# Nanobody design against a bacterial HTH cro/C1-type domain-containing protein

Target, a bacterial HTH cro/C1-type domain-containing protein: MYERIRNMREDMDMTQSQIAEHLNIHQTTYSDYEIGKLNIPVQVLGKIADLFGTSIDYLVNRTDVKKPYPRRK

Starting nanobody (VHH), numbered sequentially along the chain: QVQLQESGGGLVQAGGSLRLSCAASGSDVSNNLRGWYRQAPGKEREFVAAISYIGDTIYADSVKGRFTISRDNAKNTVYLQMNSLKPEDTAVYYCAVLVVVRGATVYWGQGTQVTVSS

Modelled complex:
């Protein structure tokens, strides 16, 4: 369960279909990511972190720090 | 602690265009997801568009191809270019920013009225 991802999407009133279209994946695949039925590829986690302006570590509950680390150029 | 101020609303004929601006103050939000929403009388607020810190955009189906969201981080400002306006676009338009601080907090502007007459 990726509760932080679901909560941020819901807080911005965006649908799973809108996020899935942004990620170039089917909505059902994205739904399975949010509930933890499928493992999220690290590249997709990075795109989700970039979208919401946070870190992969925050998304996967490895930190409470919201500020993203400096990005590679 | 983020304050948002919308501007650029007004009355416009159907088929016309408007550009909304949303300036943020109190904190730098260049790394945050910025969005536009709208609320017509008697309806729930609905998502219109969002732009990520890297410039990726998401649009509601009802506005795709007609509206464009953009940002100017030097001015801490996000824009909504609204073209081919229709009467059903009439609403109060709000900007928002997602700030992730122990969970997520969305800060909202006070809104700007857009009225599209036929």

All structures and binding outcomes described here were computed, and none was measured experimentally.

## Trial 1: I58->T and G103->H

Binder I58, in CDR2, packed against target Q18, H22 and L51, while G103, in CDR3, grazed target Y58. Given both replacements, the binder was predicted to bind far worse than the starting design, which was retained. No reliable complex was obtained. The smaller, polar threonine may have covered target L51 poorly, although the histidine could also have been responsible.

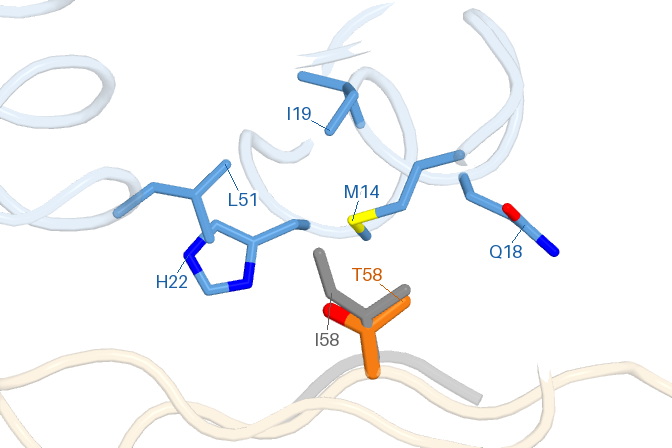
Binder I58->T near target Q18, H22 and L51, with the old side chain in gray, the new one in orange and target residues in blue. The close-ups each come from a single predicted structure, whose polar contacts are dashed; the text counts only contacts that most of the models share.

## Trial 2: N31->L

Binder N31, in CDR1, made only marginal contact with target G53. Following its replacement, the complex showed essentially unchanged predicted binding, and the starting design was kept. Leucine was equally peripheral, so its hydrophobic surface probably found little to bury. Elsewhere, binder V100 lost contact with target M8.

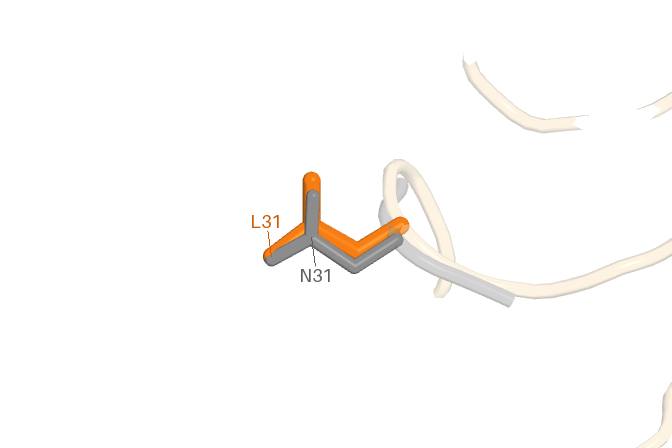
Binder N31->L, with no target residue close enough to be drawn.

## Trial 3: L33->V and Y53->G

Binder L33, in CDR1, lay against target M12 and F52. Binder Y53, in CDR2, contacted target D50 and R71 and formed a hydrogen bond to the latter. In this binder, the two replacements did not appreciably alter predicted binding and were not adopted.

Valine preserved both hydrophobic contacts, whereas glycine only brushed target D50. Binder V100 shifted from target M8 to T54, and binder A104 met M8 instead. The tyrosine's bond to R71 appeared dispensable in this combination.

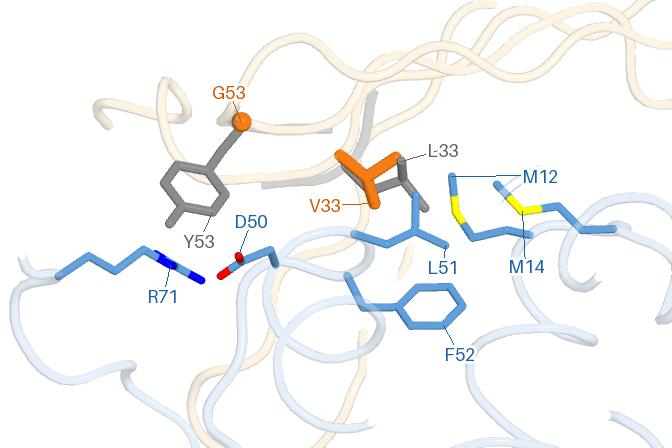
Binder L33->V and Y53->G near target M12, D50, F52 and R71.

## Trial 4: G35->R, I58->F and A104->F

Binder G35, in CDR1, lightly touched target M12, and A104, in CDR3, skirted target M8 and D11. Binder I58 rested on target Q18, H22 and L51. With all three replacements, the binder was expected to bind far worse, and they were discarded. Its position on the target became uncertain. Every new side chain was larger, which suggested crowding without identifying the site.

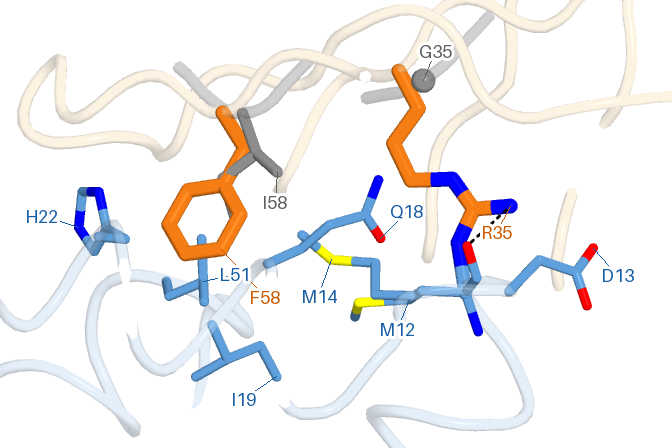
Binder I58->F and G35->R near target M12, Q18, H22 and L51.

## Trial 5: R102->K

Binder R102, in CDR3, contacted target D64 and formed a salt bridge with it. After the replacement, modelled binding was about the same, and arginine was retained. Lysine kept the positive charge but lost the bridge, only grazing target K66. That ion pair therefore seemed to contribute little.

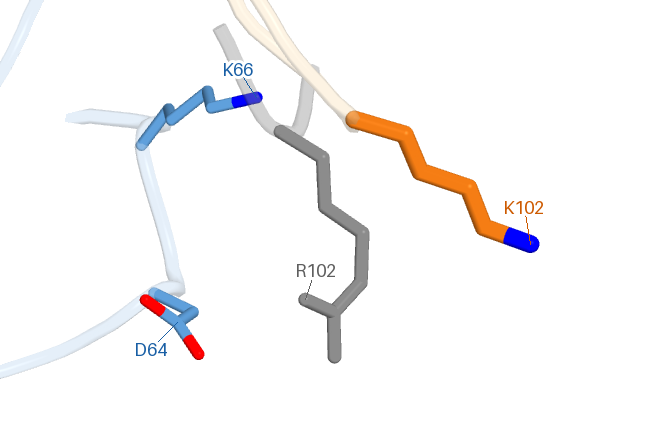
Binder R102->K near target D64 and K66.

## Trial 6: D56->S

Binder D56, in CDR2, sat against target H22. The replacement left predicted binding largely unaltered and was not carried forward. Serine scarcely reached the histidine, suggesting that neither close contact nor negative charge was essential here.

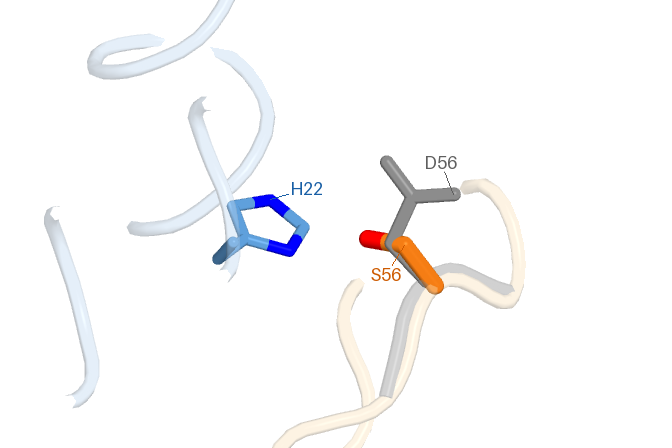
Binder D56->S beside target H22.

## Trial 7: Y53->F, L98->T and G103->N

Binder Y53 contacted target D50 and hydrogen-bonded to target R71. In CDR3, L98 nestled among target M8, M12 and F52, and G103 lay at the edge of target Y58. Given these replacements, the binder was predicted to bind worse, and the starting design stood.

The modelled arrangement was unreliable. Because trial 3 had tolerated losing the entire tyrosine side chain, a polar threonine in the hydrophobic cluster was a likelier cause than the missing hydroxyl, though no replacement was isolated.

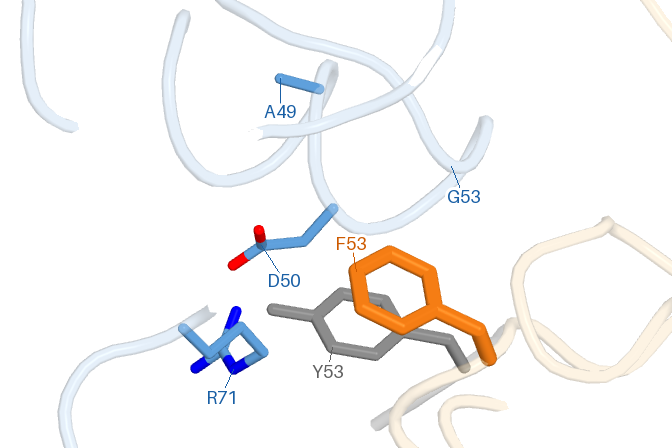
Binder Y53->F near target D50, G53 and R71.

## Trial 8: S52->Y

Binder S52, in CDR2, packed against target L51. Following the replacement, the complex showed impaired predicted binding, and serine was kept. The binder could not be placed with confidence. The aromatic ring was probably too large for a space that serine already spanned.

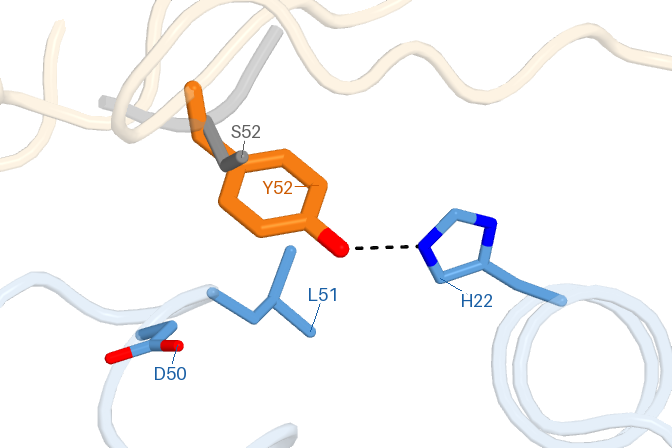
Binder S52->Y near target H22, D50 and L51.

## Trial 9: N31->R and I54->T

Binder N31 grazed target G53, and binder I54, in CDR2, lay against target D50. Together, the replacements boosted predicted binding, and this variant became the best design so far.

Arginine made light contacts with target G53, P68 and R71, threonine only brushed D50, and binder Y53 no longer packed against R71. A polar residue may have suited the acidic D50 better than isoleucine did. However, the contacts offered no clear explanation, and neither replacement could be credited alone.

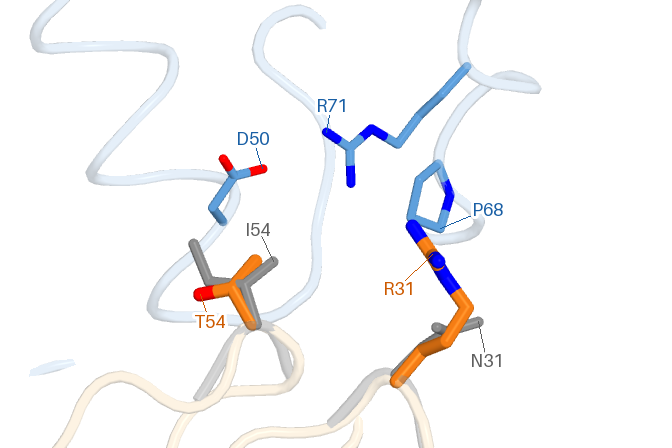
Binder N31->R and I54->T near target D50, P68 and R71.

## Trial 10: G103->R

Binder G103 was in slight contact with target Y58. Given arginine here, the binder was expected to bind better, and the replacement joined the best design so far. Arginine also only skimmed Y58, so the contacts did not explain the gain. Replacing a flexible glycine may have restricted the CDR3 loop in a useful way.

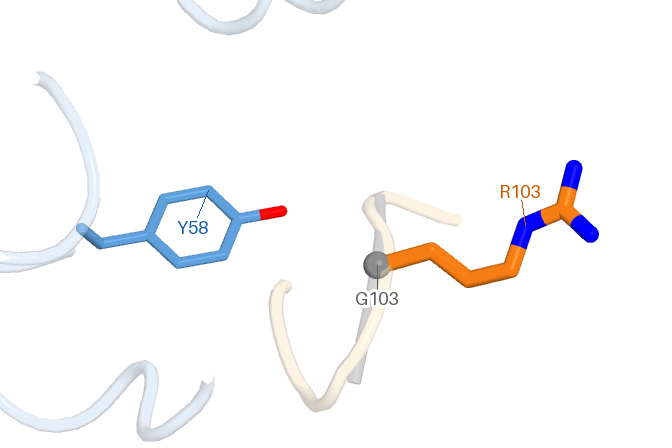
Binder G103->R beside target Y58.

## Trial 11: V100->D

In the best design so far, CDR3 residue V100 contacted target T54, Y58 and K66. After its replacement, predicted binding was greatly impaired, and valine was retained.

Aspartate kept only the K66 contact. Binder A104 also lost target M8, while binder R31 gained target P68. A carboxylate is costly to strip of water and was probably a poor substitute for valine against the threonine and tyrosine, even with a lysine nearby.

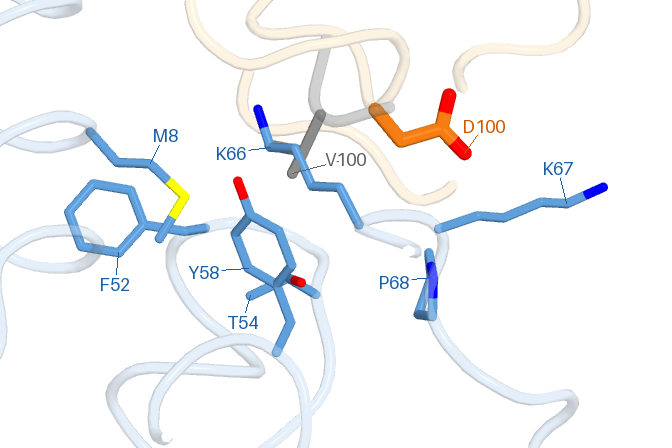
Binder V100->D near target T54, Y58 and K66.

## Trial 12: R31->G and V106->I

Binder R31 lay near the like-charged target R71, and V106, in CDR3, rested on target D11 and M12. The pair of replacements sharply reduced predicted binding and was discarded.

Glycine just reached target G53, and isoleucine kept both of valine's partners. The contacts did not account for so large a loss. Added flexibility in CDR1 and extra bulk beside target M12 were both possible causes.

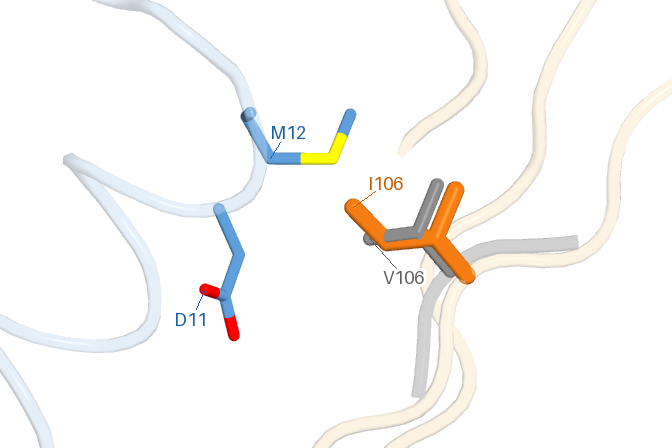
Binder V106->I near target D11 and M12.

## Trial 13: V29->I, R34->M and S52->A

Binder V29 and R34, both in CDR1, had no persistent target contacts, while S52 touched target L51. With these replacements, the binder was predicted to bind about as well as the best design so far, which was kept.

Isoleucine remained away from the target, methionine grazed target M12, and alanine maintained the L51 contact. Binder R31 no longer approached target R71. Binder position 52 apparently needed no hydroxyl, consistent with small size mattering more.

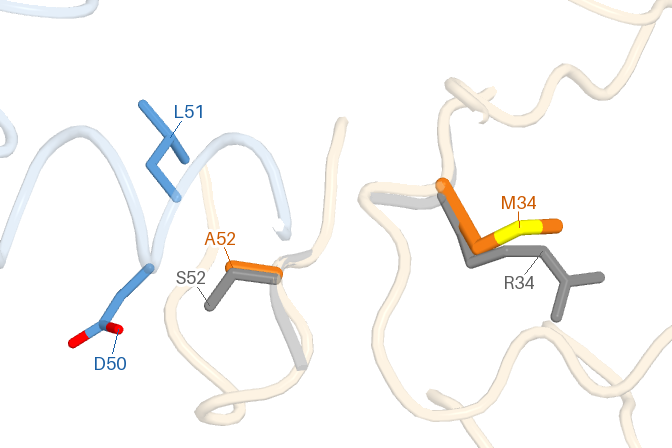
Binder S52->A and R34->M, with target D50 and L51.

## Trial 14: R31->K, L33->R and S52->L

Binder R31 was close to target R71, L33 covered target M12 and F52, and S52 adjoined target L51. Following the three replacements, the complex showed much weaker predicted binding, and none was adopted.

No dependable binding mode emerged. Arginine would have brought charge onto a hydrophobic patch, and leucine added bulk where tyrosine had fared poorly. Either was a plausible cause, although the lysine could not be excluded.

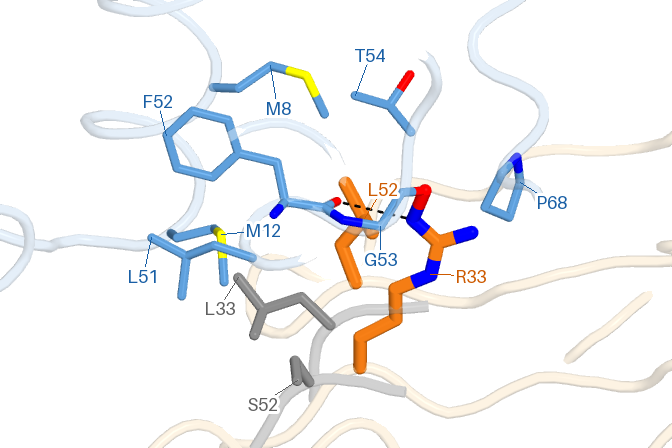
Binder L33->R and S52->L near target M12, L51 and F52.

## Trial 15: R31->L, L98->F and R103->Q

Binder R31 neighboured target R71, L98 packed among target M8, M12 and F52, and R103 brushed target Y58. In this binder, the replacements greatly reduced predicted binding and were dropped.

Leucine grazed target G53, and glutamine made a backbone hydrogen bond with target K66. Phenylalanine retained M8 and M12 but lost F52. Binder Y37, V100 and A104 also lost contact with target D13, Y58 and M8, respectively. The ring may have displaced its neighbours, but two previously adopted arginines had been removed as well.

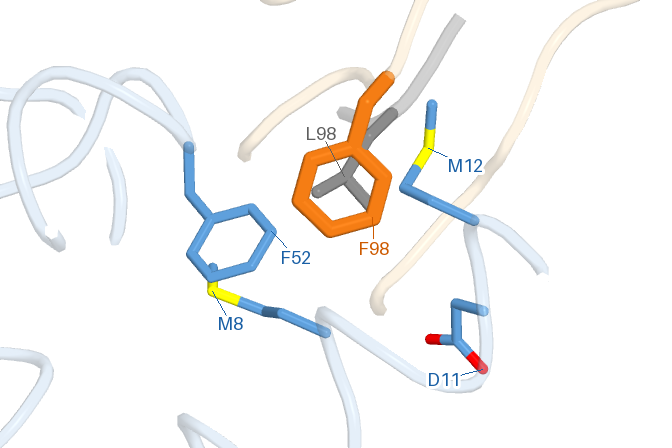
Binder L98->F near target M8, M12 and F52.

## Trial 16: L33->I and A50->T

Binder L33 lay against target M12 and F52, and A50, in CDR2, lightly touched target M14. Given both replacements, the binder was expected to bind worse, so the best design so far was unchanged.

Isoleucine added target L51 to the existing contacts, and threonine grazed target M12 and M14. Additional contacts thus brought no benefit. Since valine had been tolerated at position 33 in trial 3, a larger, polar threonine beside the methionines may have been the problem, though it was not tested alone.

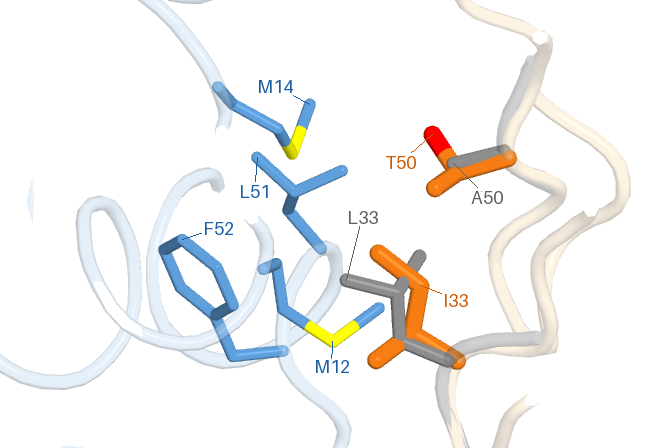
Binder L33->I and A50->T near target M12, M14, L51 and F52.

## Trial 17: L98->F

Binder L98 occupied the cluster formed by target M8, M12 and F52. Following this single replacement, predicted binding was severely impaired, and leucine was kept. The complex could not be modelled reliably. Phenylalanine alone could therefore have accounted for the loss in trial 15, probably because the site could not accommodate a rigid, larger ring.

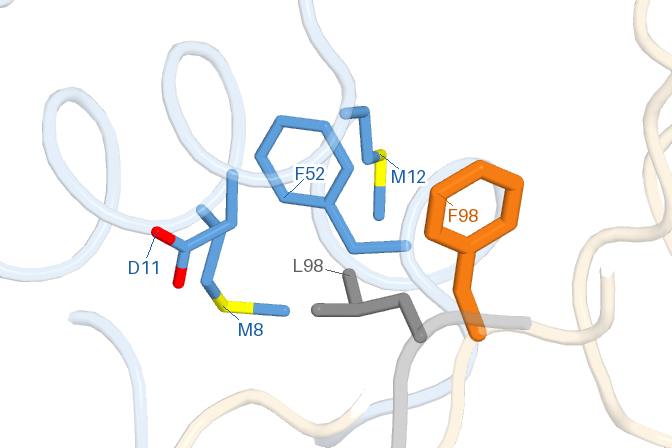
Binder L98->F among target M8, D11, M12 and F52.

## Trial 18: R31->K, D56->L and R102->T

Binder R31 sat near target R71, D56 contacted target H22, and R102 now only skirted target Y58 and D64. The three replacements strongly reduced predicted binding and were not retained.

The binder's placement was uncertain, leaving no contacts to explain the result. Other replacements at each position had been tolerated in the starting design, so these particular side chains, or their combination, may have been unsuitable.

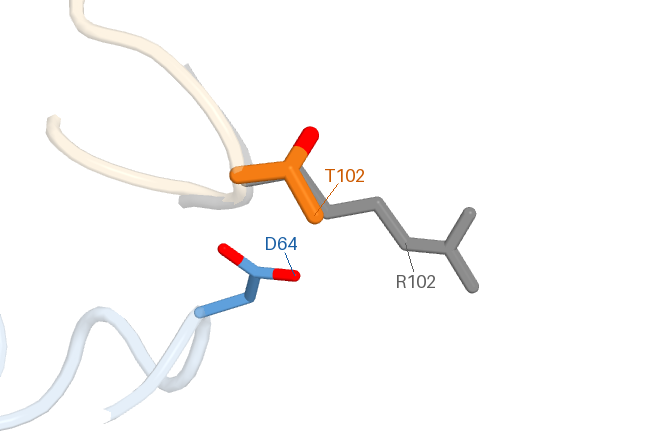
Binder R102->T near target D64.

## Trial 19: N32->A, R34->M and S52->A

Binder N32 and R34, in CDR1, made no lasting target contacts, and S52 lay against target L51. Given these replacements, the binder was predicted to bind better, and all three were adopted.

A32 and M34 still had no steady contact, while A52 kept target L51. Binder Y53 gained contact with target G53, and binder R31 was no longer near target R71. Trial 13 had included R34->M and S52->A without a gain, which pointed to N32->A in this combination, or to the absence of V29->I. The effect may have been indirect, through the shape of CDR1.

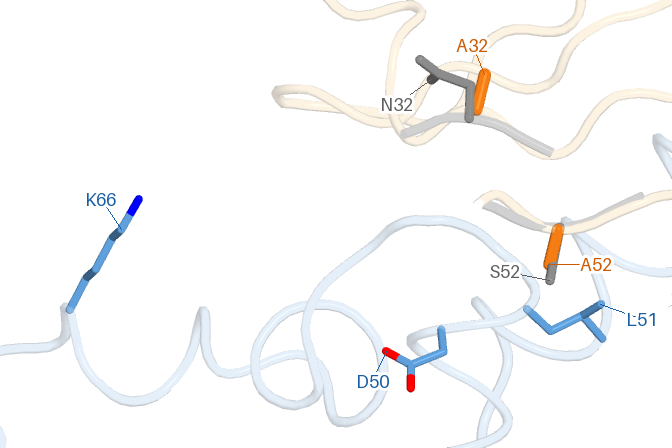
Binder S52->A and N32->A, with target D50, L51 and K66.

## Final design

The best design overall came from trial 19 and carried N31->R, N32->A, R34->M, S52->A, I54->T and G103->R. It was predicted to bind far better than the starting nanobody, and its interface was modelled with confidence.

Final sequence: QVQLQESGGGLVQAGGSLRLSCAASGSDVSRALMGWYRQAPGKEREFVAAIAYTGDTIYADSVKGRFTISRDNAKNTVYLQMNSLKPEDTAVYYCAVLVVVRRATVYWGQGTQVTVSS

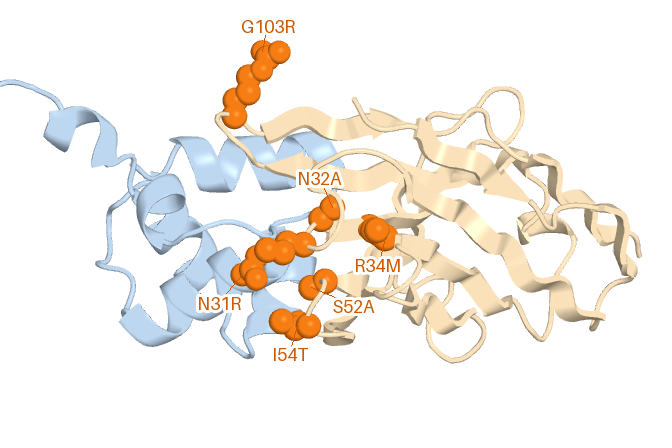
The final complex, with the target in pale blue, the binder in pale orange and side chains differing from the start shown as orange spheres.

## What the predictions favor for this target

The predictions favored closely fitted aliphatic side chains on the target's hydrophobic surface. Binder L98 met target M8, M12 and F52, with L33 sharing M12 and F52, A104 on M8, and V106 on D11 and M12. Binder V100 covered target T54 and Y58, while I58 covered target Q18, H22 and L51. Binder position 52, also against L51, suited a small residue such as serine or alanine.

Framework residues, never varied, completed the modelled interface. Binder Y37 hydrogen-bonded to the backbone of target M12, F47 contacted target D13, M14 and Q18, and R45 and K64 formed salt bridges with target D13 and E21, respectively. Outside the framework, binder Y53 hydrogen-bonded to target D50, and the backbone bond between binder A104 and target Y58 held CDR3 to the surface.

The clearest replacements to avoid were phenylalanine at binder position 98, aspartate at 100 and tyrosine at 52. Charge at 33 and either polarity or added bulk at 58 were also disfavored, though only in combination with other replacements. Predicted gains came mainly around the edges of the interface, including arginine at 103 and the combinations that introduced R31 with T54, and A32 with M34 and A52. The predictions thus favored preserving the hydrophobic center while varying the surrounding loops.